A tryptophan on one of the target's helices was the most distinctive residue of the site, which also took in a neighboring stretch of strand and loop and a cluster of histidines. The target was the rRNA maturation RNase YbeY from Actinomycetota, and the binder was a 63-residue miniprotein. All structures and outcomes here were computed, and none was tested in the laboratory.

Target sequence: MAIEITNTSGQLVPSNELTSLITFSMAALKLNPECDLNVGFIDDEYMTELHIKWMDEPGSTDVLSFPMDMPENESDIVTLGDIMISPAFAEVQAKAAGHSSEHEIFILAIHGLLHIIGYDHADPAEERVMFALQEEIVENWKKTQ

Starting binder: RLLFKDKNKPIALYPIGPKNIYRVAYTPEADLELVEEIIKELEERGLPYIVRKSKRKELKVYQ

Predicted starting complex, target first:
Amino acid sequence: MAIEITNTSGQLVPSNELTSLITFSMAALKLNPECDLNVGFIDDEYMTELHIKWMDEPGSTDVLSFPMDMPENESDIVTLGDIMISPAFAEVQAKAAGHSSEHEIFILAIHGLLHIIGYDHADPAEERVMFALQEEIVENWKKTQ
Amino acid sequence: RLLFKDKNKPIALYPIGPKNIYRVAYTPEADLELVEEIIKELEERGLPYIVRKSKRKELKVYQ
């Protein structure tokens, strides 16, 4: 299977819906459906370890993305990378943002995918583009559900 | 990355999956002897792993 979703977080996550969303998103982004992508749901203890190691920042966070390869064309099959999400952290952020934990997880997964394929938010213009795209993808996918 | 104190851009080691499966990712610039040492250490500890070579010049993590 091209999309692998794993869960060691101790919380329930919307794995079936997320697989559907990522499949939709890969088609929208013109990625071969056979490209490999791993999404790991982890607890805050593991996320804290990763956050310190890779970002030199204390504490947990919501998502970390580990890109590997980008396809050169739609026929390429590559390992895109790994996306690690803390559903516990996402729950806190969803409450602050005024939407469901499920919606936050969807946004974070697409956020991670966009980073893997080269999007960034280093400045406000890039941020507006990336954040608009992740919202658009999730909302368009919801219309198909 | 691979080592908790080491931000090795040519080599990345981190846990993925539910059984503490480790990703071992490396770039063309990586020291292959170091990659082999990491793999041997994982094997000595009985830790499963998946190795992937990336075409990227460096491995970065995004938030």

At the start, the binder's Val61 lay against that tryptophan, the target's Trp54, while its terminal Gln63 hydrogen bonded through the backbone to the target's His111, His115 and His121. Each trial made two replacements in the baseline, the best design so far. Below, replaced residues always belong to the binder and the partners they contact to the target.

Trial 1, Leu13 to Phe and Tyr62 to Leu, was predicted to leave the stability of the complex about the same. Strand position 13 kept its backbone hydrogen bond to Lys53. In the terminal loop, Leu62 gave up the tyrosine's packing on Pro67 and Asp120 but retained His115 and the backbone bond to Ser65, which may have mattered more than the ring. The starting design remained the baseline.

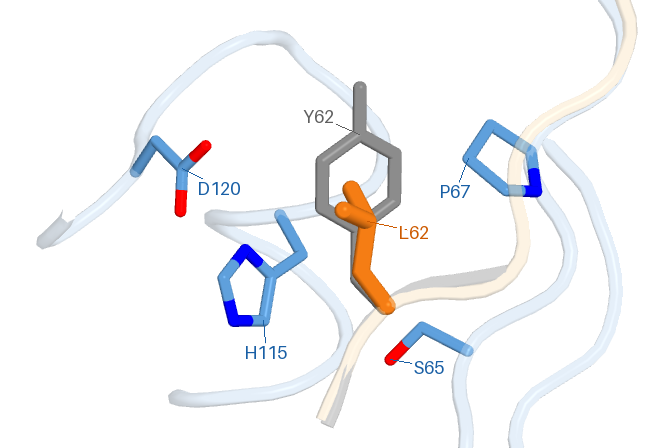
Tyr62 to Leu near the target's Ser65, Pro67, His115 and Asp120, with the old side chain gray, the new one orange and target residues blue. Only one of the repeated predictions is pictured each time, with dashes for its possible hydrogen bonds; some don't hold up in repeat predictions, and the text doesn't count them.

In trial 2, Leu13 to Met and Lys60 to Leu made no appreciable difference to predicted stability. Met13 also preserved the backbone bond to Lys53. Loop residue Lys60 had only grazed Ser65, Phe66 and Pro67; leucine settled against Pro67, but this nonpolar contact brought no evident gain, and neither replacement was kept.

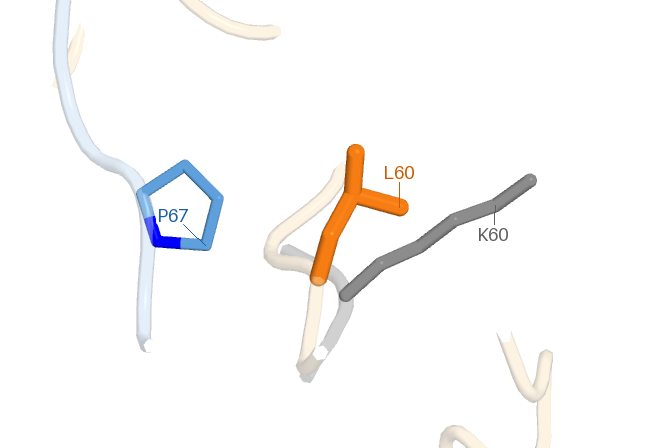
Lys60 to Leu beside the target's Pro67.

Trial 3 combined Arg1 to His with Val61 to Leu and was predicted to destabilize the complex. Arg1 had just brushed Lys53, whereas Val61 had nestled among Trp54, Met55, Leu64 and Phe66. The variant had no reliable binding pose and was discarded. Leucine may have been too long for that hydrophobic patch, though the two replacements were not separated.

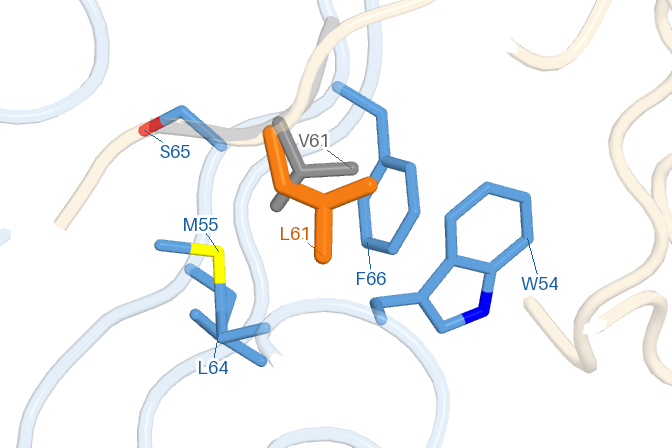
Val61 to Leu among the target's Trp54, Met55, Leu64, Ser65 and Phe66.

With Pro18 to Ala and Leu34 to Ile, trial 4 left predicted stability essentially unchanged. The loop proline had rested on Thr6, and the smaller alanine only skimmed Thr6 and Thr8. Helix position 34 had no lasting target contact with either side chain. The baseline stood.

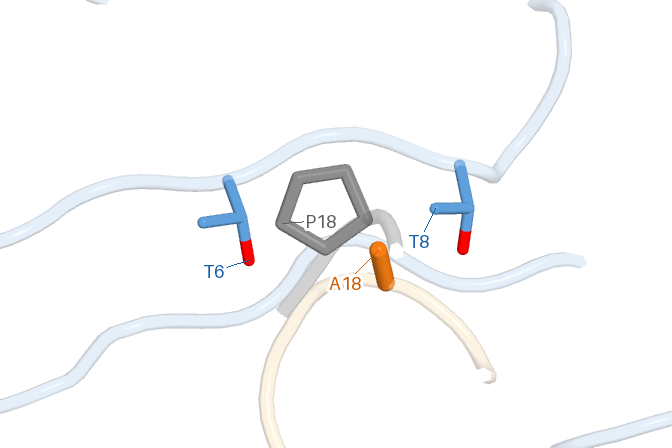
Pro18 to Ala near the target's Thr6 and Thr8.

Lys7 to Arg and Ser54 to Arg, in trial 5, were predicted to destabilize the complex. Both lay in loops, where Lys7 had formed a salt bridge with Asp56 and Ser54 had hydrogen bonded to Asp69 and the Met68 backbone. The variant could not be placed with confidence and was dropped. A bulky arginine plausibly failed to fit where serine made short bonds, but position 7 may have contributed.

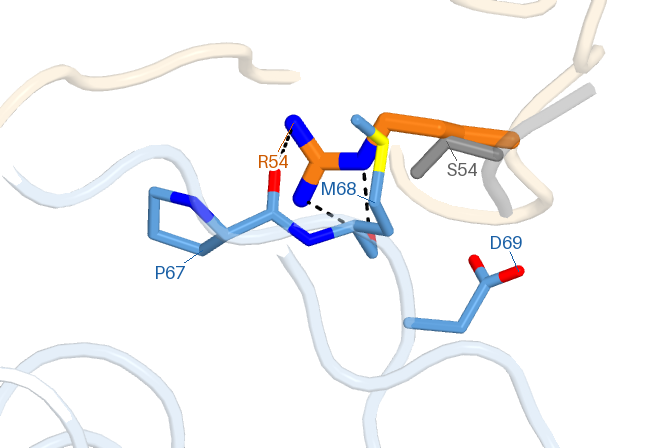
Ser54 to Arg by the target's Pro67, Met68 and Asp69.

Destabilization was also predicted for trial 6, Asn20 to Ile with Lys60 to Leu. Asn20 had made no persistent target contact and Lys60 only faint ones, so the contacts did not explain why the pose became uncertain. Since Leu60 was tolerated in trial 2, suspicion fell on Ile20, whose branched side chain may have disfavored the loop's shape. The pair was set aside.

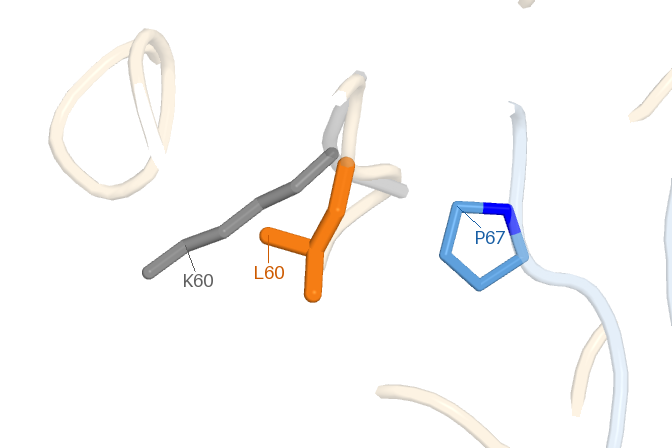
Lys60 to Leu next to the target's Pro67.

Trial 7, Arg56 to Val and Lys60 to Met, had little effect on predicted stability. Loop residue Arg56 had packed on Pro67 and Met68 and hydrogen bonded to the backbones of Met68 and Ile116. Valine could make neither bond, and Met60 stayed as peripheral as lysine. The arginine's contacts thus seemed dispensable, although the baseline retained it.

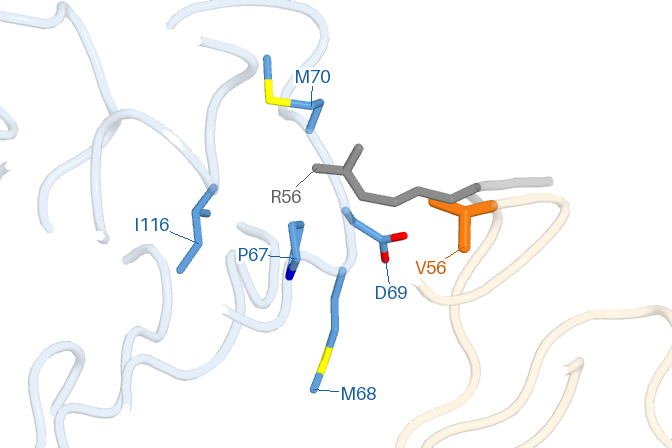
Arg56 to Val near the target's Pro67, Met68, Asp69 and Ile116.

Trial 8 paired Pro18 to Gly with Arg52 to Gln and was predicted to stabilize the complex. Gly18 traded packing on Thr6 for glancing contact with Thr6, Thr8 and Ile42. On its strand, Gln52 kept the arginine's contact with Met68 and hydrogen bond to Thr79 but no longer packed on Thr79. Elsewhere, the binder's Lys7 lost its salt bridge. These contacts did not explain the gain; a freer loop or a shorter, neutral residue at 52 might have helped. This design became the baseline.

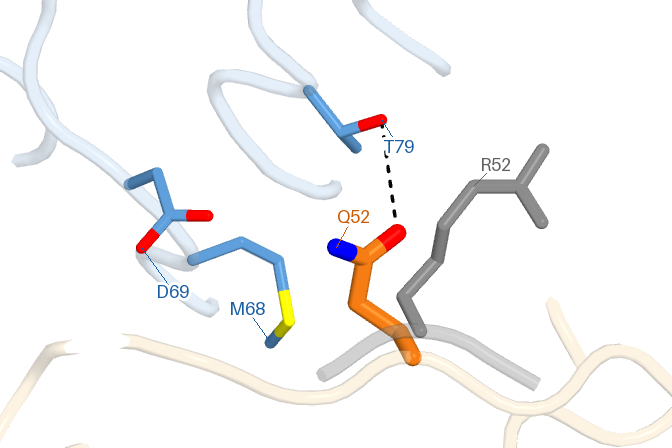
Arg52 to Gln beside the target's Met68, Asp69 and Thr79.

In trial 9, Leu13 to Val and Arg56 to Lys neither stabilized nor destabilized the modelled complex noticeably. Val13 lost the backbone bond to Lys53. Lys56 still lay along Pro67 and Met68 but lacked the arginine's hydrogen bonds, again suggesting that these were optional. Neither was carried forward.

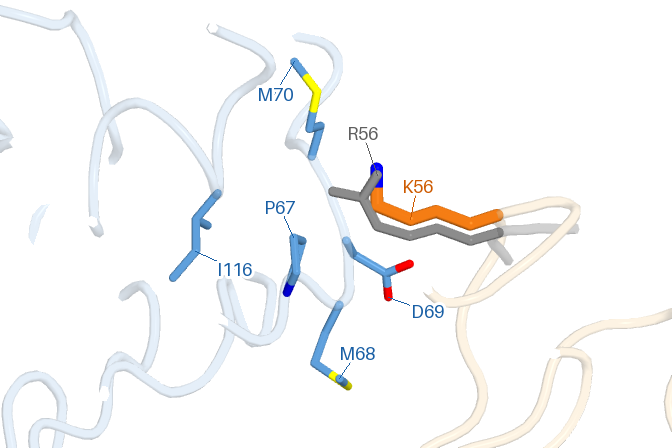
Arg56 to Lys near the target's Pro67, Met68, Asp69 and Ile116.

Predicted stability held steady in trial 10, Leu2 to Ile and Lys9 to Gly. Leu2 had leaned on Lys53 and Lys9 had brushed Trp54, while neither new residue kept steady contact. Both loop positions appeared to contribute little, and the baseline stayed.

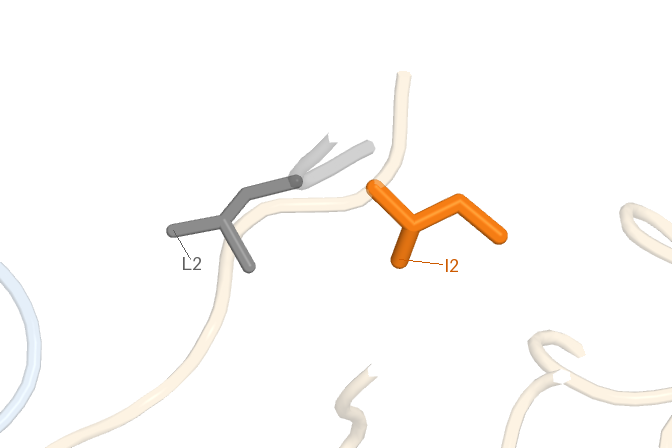
Leu2 to Ile, with the old binder laid onto the new pose and no target residue near enough to draw.

Leu13 to Ile and Ala25 to Gln made up trial 11, which was predicted to destabilize the complex. Ile13 lost the backbone bond to Lys53, but so had Val13 without apparent cost. That pointed toward strand position 25, where alanine had packed on Met68 and the longer, polar glutamine only skirted Pro67 and Met68. The binder's Ser54 also lost its bond to Asp69. The variant was dropped.

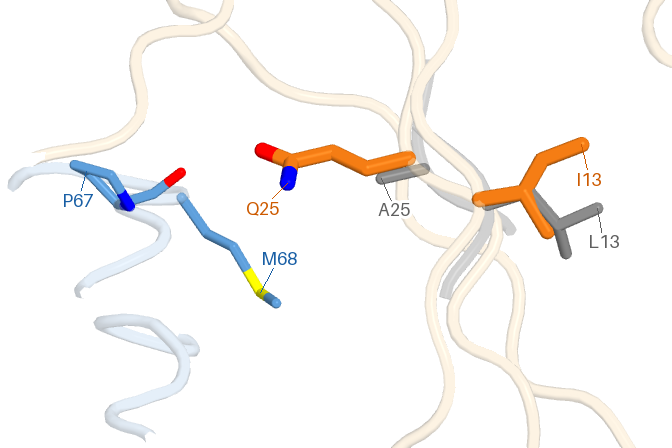
Leu13 to Ile and Ala25 to Gln, shown with the target's Pro67 and Met68.

Trial 12, Lys19 to Glu and Leu34 to Thr, produced no clear shift in predicted stability. Reversing the charge at loop position 19 removed a salt bridge with Glu4, and the glutamate rested on Thr6 instead, so the bridge was probably worth little. Position 34 remained away from the target. The baseline was retained.

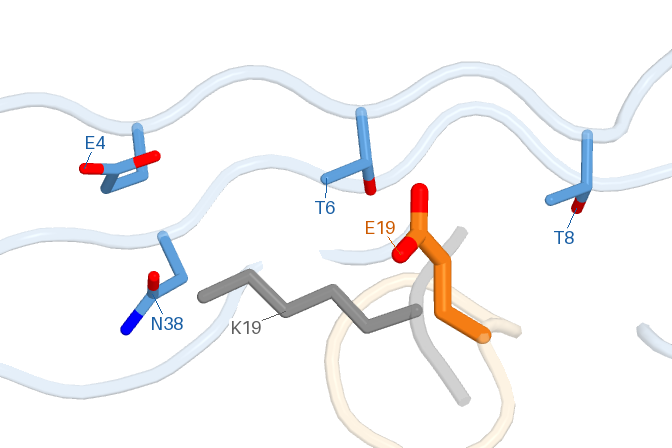
Lys19 to Glu near the target's Glu4, Thr6, Thr8 and Asn38.

For Leu2 to Tyr and Pro15 to Tyr, in trial 13, the complex was predicted to be about as stable as before. Tyr2 lost the leucine's contact with Lys53. Strand residue Tyr15 kept the backbone bond to Tyr46 without the proline's packing on it. The larger rings found no new partners and were not adopted.

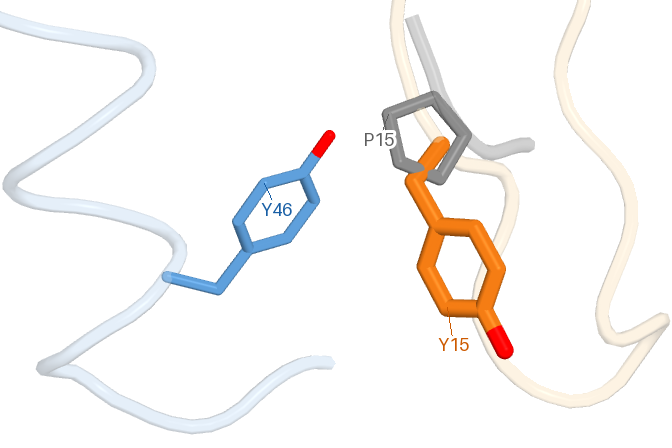
Pro15 to Tyr beside the target's Tyr46.

Trial 14, Gln52 to Glu and Gln63 to Glu, was predicted to be roughly neutral. Glu52 held on to Met68 and the Thr79 hydrogen bond, and added packing on Thr79. Glu63 preserved the bonds to His51, Thr61 and the histidine cluster but brought negative charge close to Glu57 and Asp62. The retained bonds may have outweighed any repulsion. The baseline did not change.

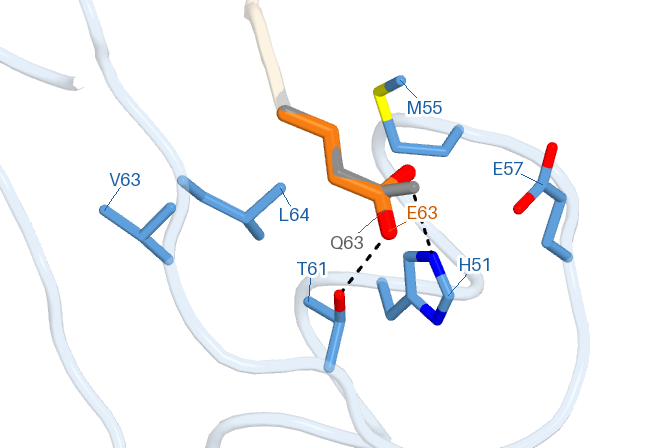
Gln63 to Glu among the target's His51, Glu57, Thr61 and Leu64.

In trial 15, Pro10 to Asn and Gln63 to Arg were predicted to stabilize the complex greatly. Loop position 10 had no stable target contact before or after. Arg63 gave up the glutamine's bond to His51 and formed a salt bridge with Glu57, keeping Thr61, Leu64 and the backbone bonds to the histidine cluster. Meanwhile, the binder's Leu3 gained packing on Glu49, Leu50 and Lys53. A positive charge plausibly suited this acidic spot, but Asn10 may have helped by repositioning the N-terminal segment, so the credit could not be divided. Both entered the baseline.

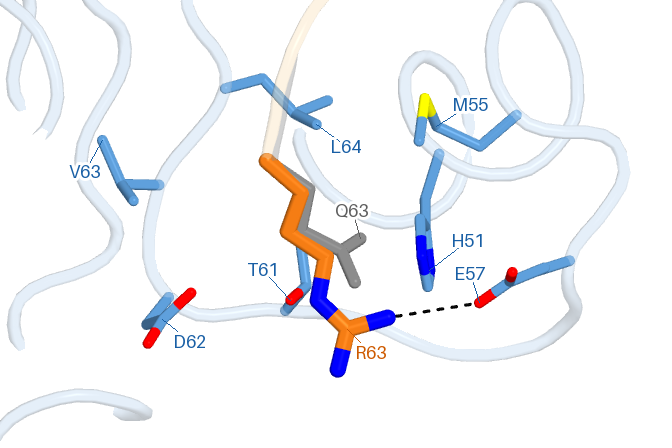
Gln63 to Arg among the target's His51, Glu57, Thr61, Asp62 and Leu64.

Trial 16, Leu3 to Phe and Gln52 to Arg, was predicted to destabilize the complex. Phe3 kept the leucine's contacts with Glu49, Leu50, Lys53 and Trp54 and added Tyr46. Arg52 retained Met68 and the Thr79 bond but lost the packing on Thr79 that glutamine had in this baseline. The result fitted trial 8 in suggesting that arginine was less suitable here, though the phenylalanine could also have crowded the helix. Neither was kept.

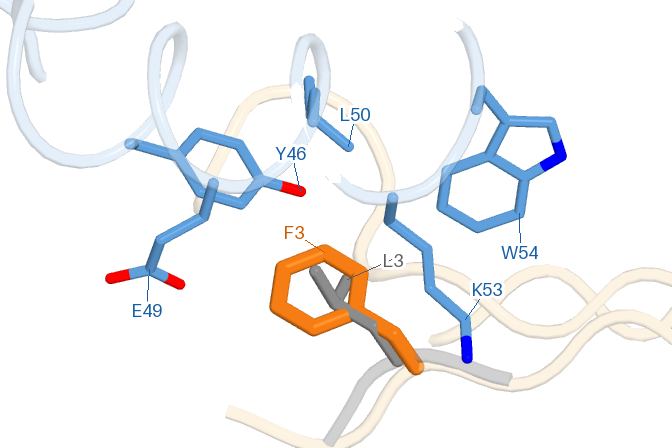
Leu3 to Phe against the target's Tyr46, Glu49, Leu50, Lys53 and Trp54.

The best design overall came from trial 15 and carried Pro10 to Asn, Pro18 to Gly, Arg52 to Gln and Gln63 to Arg. It was predicted, with a confidently modelled interface, to form a far more stable complex than the starting binder.

Final binder: RLLFKDKNKNIALYPIGGKNIYRVAYTPEADLELVEEIIKELEERGLPYIVQKSKRKELKVYR

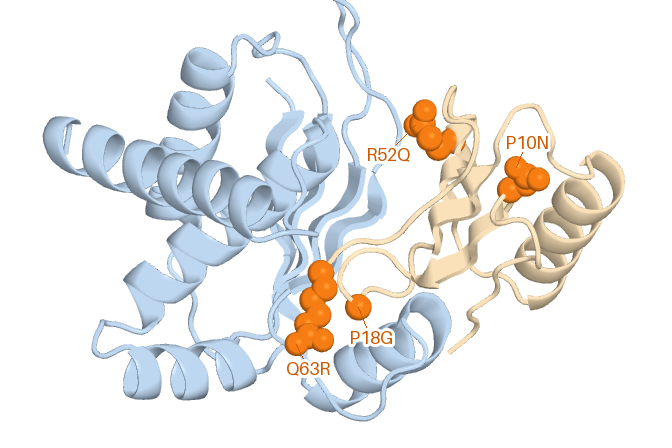
The whole final complex, with the target pale blue, the binder pale orange and side chains that differ from the start as orange spheres.

The predictions favored a binder anchored by its C-terminal tail: a compact hydrophobic Val61 against the target's Trp54, Leu64 and Phe66, a backbone bond from position 62 to Ser65, and a positive Arg63 reaching Glu57 while its backbone met the histidines. Around the target's Met68, Asp69 and Thr79, they favored small residues at binder positions 25 and 54 and glutamine or glutamate at 52. The binder's Leu3 covered the helix bearing Trp54, and its Tyr14 and Arg23 gave Asp82 a hydrogen bond and a salt bridge, though those two were never varied. Asn10 and Gly18 accompanied the predicted gains, while binder positions 2, 13, 34, 56 and 60 appeared tolerant. The changes to avoid, each seen only as half of a pair, were larger side chains at 3, 25, 54 and 61, isoleucine at 20 and a return to arginine at 52.